A small protein that binds across a broad face of β-strands has to cover exposed hydrophobic side chains while finding partners for the polar groups scattered among them. The target here, a methyltransferase type 11 domain-containing protein from commelinid plants, presents such a face, bordered by loops and a helix.

Target sequence: MLSFRVRFDHSISIHFLQLTCPRLSWSWLQLAKLYKNVVGTDTSAQQLAYAPALPNVRYAHTPADLPLEGIHAAVAPPGSVDVVTVAQAFHWLDLPRFYAQVRSLLRAHGVLAAWCYTEPRVGAAVDAVFWRLYDGSQPHWAPNRKMVDDEYRSADFPFDPVDGETHTGPFEFSTDRRMDLDDYFTYIKSWSAYQTAKDNGVELLDDATVQDFADAWGGDREEVKTVRYPIFLRIGKVR

The starting design, a 67-residue minibinder with five strands: MKRRWRLVRDDGKVFGEVIAEEVEDGVVIRFLLYNDDDGEDYVLRIYFYFDDDDNSWKIVVVLERRR

The predicted pose of the binder on its target:
Amino acid sequence: MLSFRVRFDHSISIHFLQLTCPRLSWSWLQLAKLYKNVVGTDTSAQQLAYAPALPNVRYAHTPADLPLEGIHAAVAPPGSVDVVTVAQAFHWLDLPRFYAQVRSLLRAHGVLAAWCYTEPRVGAAVDAVFWRLYDGSQPHWAPNRKMVDDEYRSADFPFDPVDGETHTGPFEFSTDRRMDLDDYFTYIKSWSAYQTAKDNGVELLDDATVQDFADAWGGDREEVKTVRYPIFLRIGKVR
Amino acid sequence: MKRRWRLVRDDGKVFGEVIAEEVEDGVVIRFLLYNDDDGEDYVLRIYFYFDDDDNSWKIVVVLERRR
């Protein structure tokens, strides 16, 4: 068994490539093993440089502005891909452009699966303060197209349900973390936007905001609460 | 929470599965793609987990042969 662990930051796309060939000659048996390929793509060439060498895995740089012809040159011929997967990058994509690329890559009944975690939930009082903070943080995020969480849940996903389903999601999962208020702030401080704001002389967790969170937390900063991170999966197929 | 989907071609042949499952520290999504020719199967596992060491989300990708 061959196993590797790779850490990715943003904009991760994973594609499965499977080619079908005729099995009409003995010489074709040795080529059949070449048709079970995975193409890992990223908009960041730097992230790809750290990807491990794996059997049947190829890495391709796919800049956000790569035209449709470039996708086929870099990734796979038209209609040749079984599965396209997107991990934690879906809400940053130009969706109409991405969907056109996916439809061109996927063969009939090929599948797109996209998933991400979203902002945590604690309870109505804490979450009200969080959303004010999150809205105020928007100028400090990377300049990709932003996606509001409500739009992600209601975002157009113009693919057919996979066999056994009546819709394309979102299918919901969650994971719970036990946090006191300092743990919760440490999560917020882990945002790239938090560091960017701080570099520009802006403290997103200013004294007033910290006090609002402390009040919403119930006055005891050491009280441990359940912080729920929702995870959403959209999955669908082409005809 | 656990969900499972079969990946099916035009002729009704199942060529894989997608399995999404909550685990203790996150979610694991597995893509099982069946090989038609030599019985080799690949499992691509994608872990979303929260790393307590730096209070951030991590994505770990593992490719395994099931043979």

All structures and binding effects described here are computed, and none is measured. Each candidate is built on the best design so far and compared with it.

The first candidate, D52L, leaves computed binding about the same. The binder's loop residue Asp52 forms a salt bridge with the target's Arg177, whereas leucine rests against the target's Met179. A hydrophobic contact seems to compensate for the ionic one, and Asp52 stays.

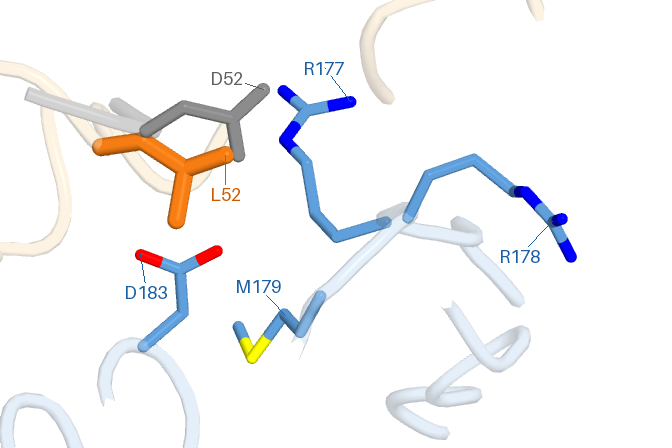
D52L is shown near target Arg177 and Met179, with the old side chain gray, the new one orange and target residues blue. Each close-up shows one of several predicted models, with close polar atoms joined by dashes; the text goes by what most predictions agree on, which may be fewer bonds.

L44F, in the binder's fourth strand, makes no appreciable difference to predicted binding. Leucine touches the target's Ile14 and Phe16, but phenylalanine reaches only Ile14, and the binder shifts position. The larger ring brings no net benefit and is not kept.

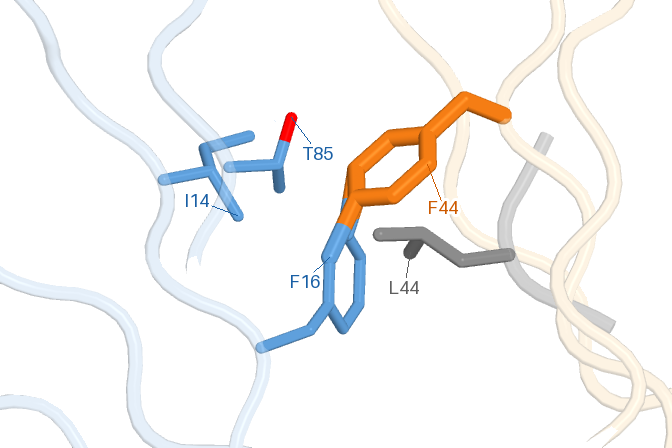
L44F is shown with target Ile14, Phe16 and Thr85, the old binder laid onto the new pose.

I59E, in the fifth strand, is favored by the calculation. Isoleucine contacts the target's Ala87. Glutamate instead lies against Phe8 and hydrogen-bonds to Ser13 of the target, while its backbone pairs with that of target Val6. A polar side chain may help organize this stretch of the target, although new contacts elsewhere could contribute. The best design so far now carries Glu59.

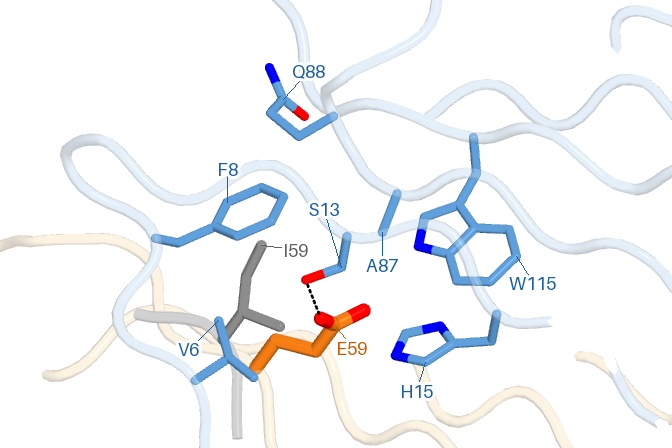
I59E is shown with target Val6, Phe8, Ser13 and Ala87.

With E22T, computed binding goes down. Glu22, in the binder's second strand, lies against the target's Phe173 and hydrogen-bonds to the backbone of Ser174. Threonine hardly reaches either, and neighboring backbone bonds to the target's Thr175 and Arg177 disappear. Side-chain length probably matters here, and Glu22 is retained.

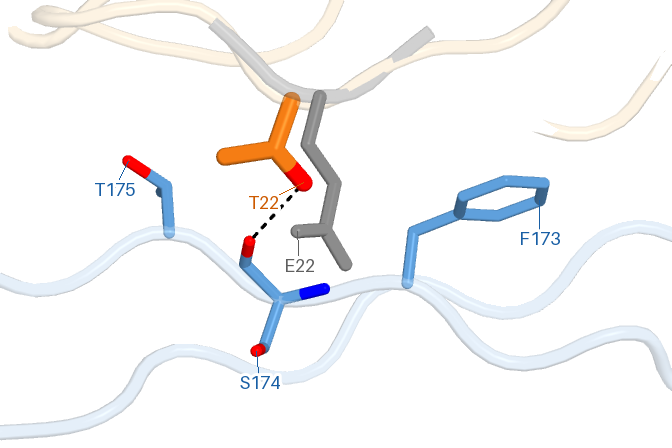
E22T is shown beside target Phe173, Ser174 and Thr175.

L33D + L44M gives a poorer predicted binder. In this comparison, the binder's Leu33 in the third strand meets the target's Leu17, Leu19 and Val83, and its Leu44 also meets Leu17. Both replacements make only glancing contact. Putting a charge on a hydrophobic patch is a plausible cost, but the two effects cannot be separated. Both leucines stay.

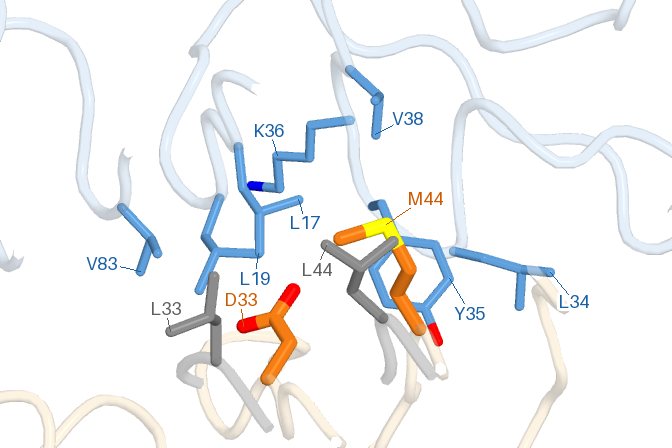
L33D + L44M is shown with target Leu17, Leu19, Leu34, Tyr35 and Val83.

W57V is predicted to stabilize the complex. The tryptophan in the binder's fifth strand touches the target's Tyr117, Thr175, Tyr229 and Ile231, while valine keeps only Tyr229. Lost contacts cannot themselves explain a gain. However, the binder's Phe50 now reaches target Thr175, suggesting that the smaller residue lets its neighbors settle. Val57 is carried forward.

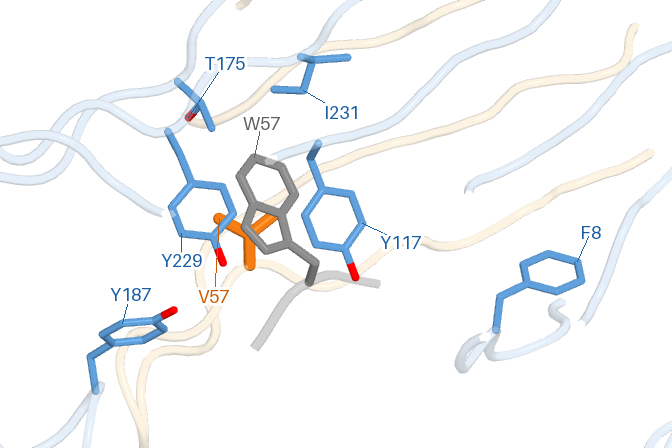
W57V is shown among target Tyr117, Thr175, Tyr229 and Ile231.

The calculation disfavors F31Y. Phe31, in the binder's third strand, sits on the target's Val83, Thr85, Ala113 and Trp115. Tyrosine keeps most of this packing and hydrogen-bonds to Trp115, but the binder's Glu59 loses its own bond to that residue. The hydroxyl may merely displace an existing partner while being costly to bury. Phe31 remains.

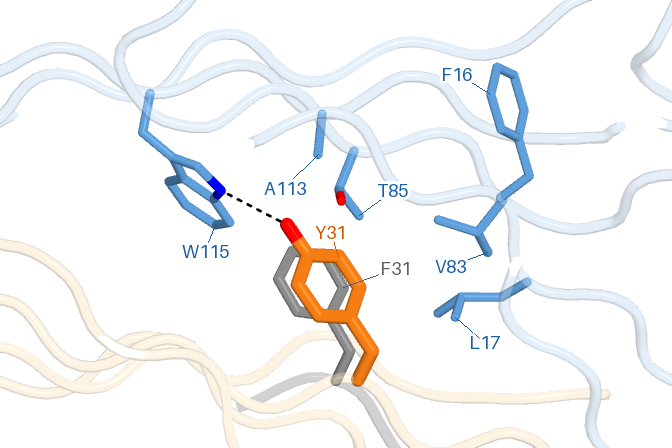
F31Y is shown with target Val83, Thr85, Ala113 and Trp115.

R9K + K58D lowers computed binding. The binder's loop residue Arg9 forms a salt bridge with the target's Asp82, despite lying near the positive Arg107. Lysine loses the bridge and keeps the repulsion. In the fifth strand, Asp58 gains salt bridges to the target's Arg5 and Arg7, which Lys58 lacks. These apparently fail to offset the losses, though neither change is tested alone, and neither is kept.

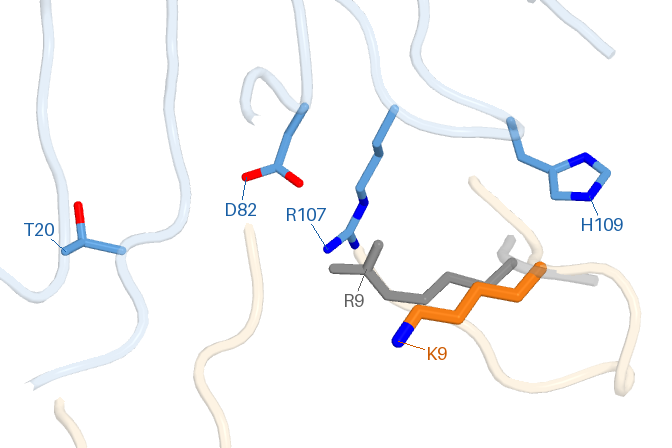
R9K is shown near target Asp82, Arg107 and His109.

F48D + N55E is strongly disfavored by the calculation. Phe48, in the binder's fourth strand, covers the target's Trp115, Tyr117 and Ile231. Asn55, in the fifth, hydrogen-bonds to the target's Arg177 and the backbone of Asp183. The candidate has no reliable predicted placement, so its contacts cannot be interpreted. Burying a carboxylate or losing the amide could each be harmful, and the pair is dropped.

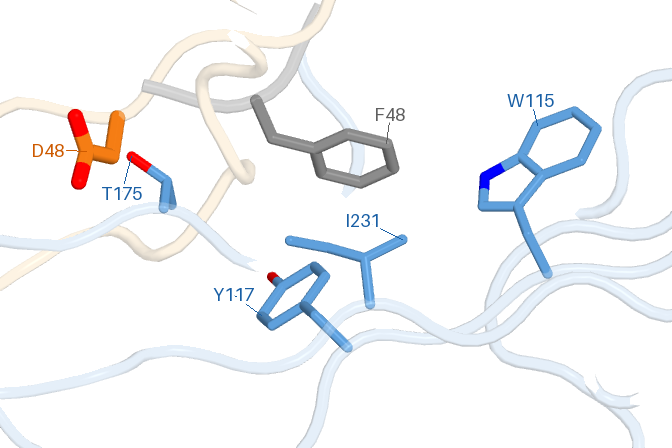
F48D is shown with target Trp115, Tyr117 and Ile231, the variant laid onto the earlier design's pose.

L33W is predicted to destabilize the complex. The binder's leucine here contacts the target's Phe16, Gln18 and Val83. Tryptophan hydrogen-bonds to Gln18 but leaves both hydrophobic partners, and the salt bridge from binder Arg9 is lost. Like aspartate earlier, it seems to fit this patch less well than leucine, which stays.

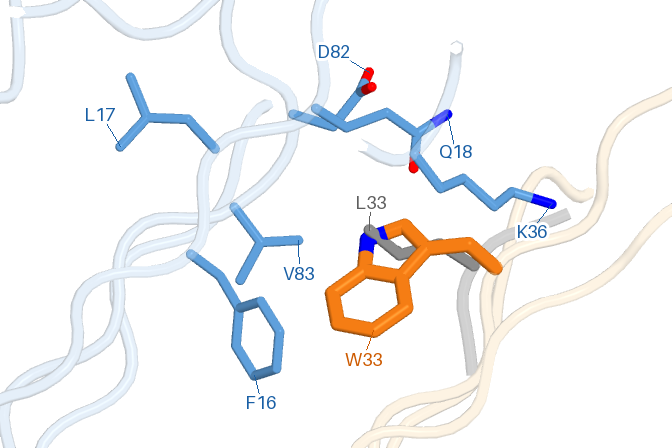
L33W is shown with target Phe16, Gln18 and Val83.

With N55S, computed binding falls sharply. Besides its two hydrogen bonds, the binder's asparagine nestles against the target's Met179 and Tyr187. Serine makes neither bond and only brushes the site. An amide that can both donate and accept hydrogen bonds at this reach appears important, which could also help explain the earlier result with glutamate. Asn55 is retained.

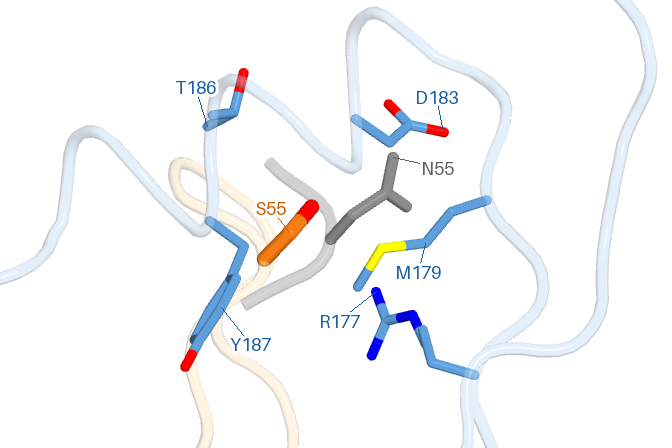
N55S is shown with target Arg177, Met179, Asp183 and Tyr187.

E22R + F50Y is a poorer predicted binder. Arginine preserves the bond to the target's Ser174 backbone but loses the packing against Phe173. In the fourth strand, Tyr50 keeps the target's Arg177, Met179 and Tyr229 but gives up Thr175 and Asp176. The binder moves, and its Asp51, Asp52 and Asn55 all lose polar bonds to target Arg177. Either change could be responsible, and neither is adopted.

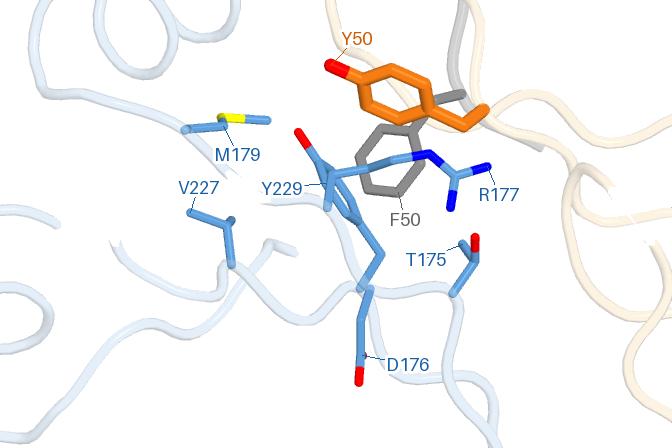
F50Y is shown with target Thr175, Asp176, Arg177, Met179 and Tyr229.

W5F + V62Y raises computed binding. In the binder's first strand, phenylalanine keeps tryptophan's contacts with the target's Val162, Glu165, Phe171, Leu233 and Ile235, losing only a hydrogen bond to Glu165. In the fifth strand, Val62 scarcely meets the target, whereas tyrosine lies against its Arg5 and Arg7. Aromatic rings pair well with arginine, so this may contribute, but the gain belongs to the pair. Both changes join the best design so far.

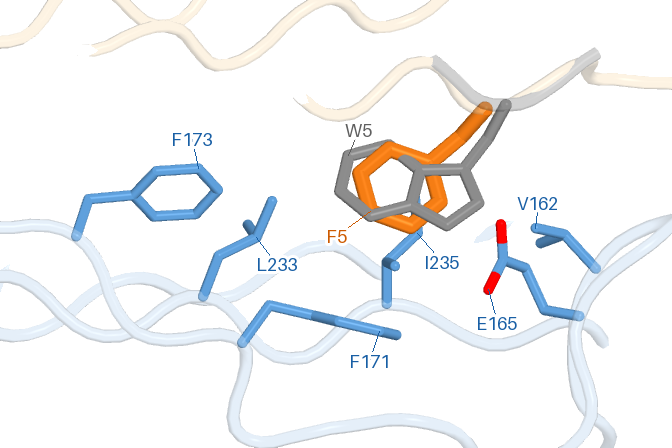
W5F is shown with target Val162, Glu165, Phe171, Leu233 and Ile235.

V8Y has essentially no effect on predicted binding. Both side chains, in the binder's first strand, touch only the target's Asp163. The ring finds no additional partner, and Val8 stays.

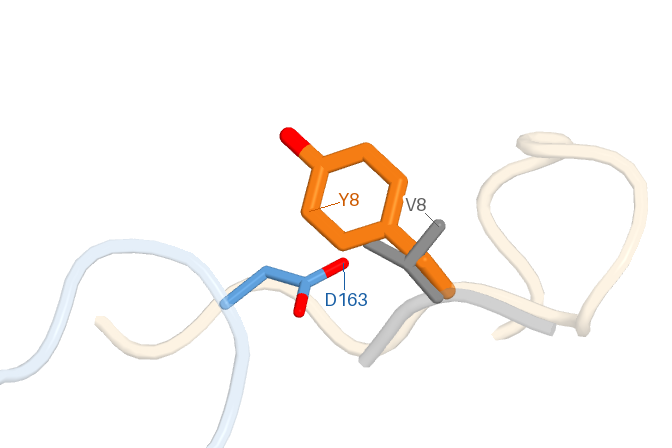
V8Y is shown next to target Asp163.

V57W + Y62E is predicted to destabilize the complex greatly. Tryptophan regains its former contacts, but the binder shifts and its Phe50 leaves target Thr175. Glutamate loses tyrosine's packing on the target's Arg5 and Arg7 and forms no salt bridge in exchange. The result agrees with the earlier preference for Val57, though each change's share is unknown. Neither is kept.

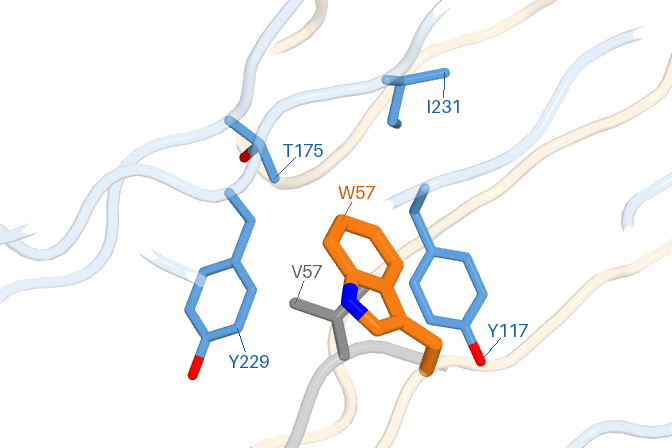
V57W is shown among target Tyr117, Thr175, Tyr229 and Ile231.

The best design overall carries W5F + W57V + I59E + V62Y. It is a far better predicted binder than the start, and its interface is modelled with confidence.

Final sequence: MKRRFRLVRDDGKVFGEVIAEEVEDGVVIRFLLYNDDDGEDYVLRIYFYFDDDDNSVKEVVYLERRR

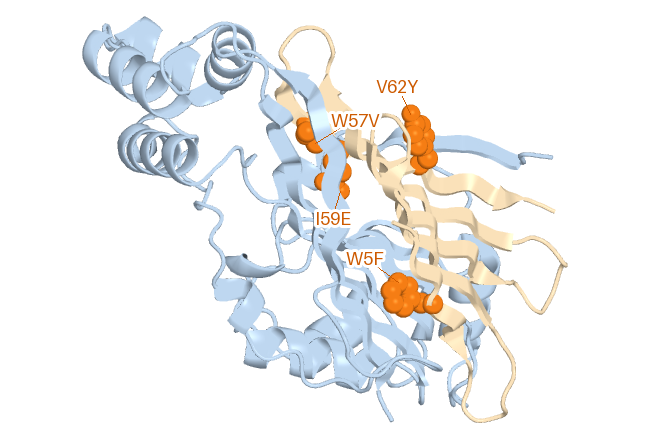
The final complex is shown with the target pale blue, the binder pale orange and side chains that differ from the start as orange spheres.

The predictions favor a binder that covers the target's strands with well-fitted hydrophobic side chains. Binder Phe31 and Phe48 meet the region around target Trp115, Phe50 lies against Met179 and Tyr229, and Phe5 sits by Phe171, Leu233 and Ile235. Of these, only position 31 is tested alone, and it prefers a ring without a hydroxyl. Leucine suits position 33, and a small valine suits position 57.

Around this core, the calculations favor polar residues with the right reach: Asn55 above all, bridging target Arg177 and the Asp183 backbone, then Glu22 at the Ser174 backbone and Glu59, which in the final model bonds to target Ser11 and Trp115. Arg9 beside target Asp82 and Tyr62 against the target's arginines are supported only by paired changes. Positions 8, 44 and 52 tolerate the single substitutions tried. The predictions argue against shortening residues 22 or 55, putting tryptophan at 33 or 57 and, less certainly, placing acidic side chains on the hydrophobic patches.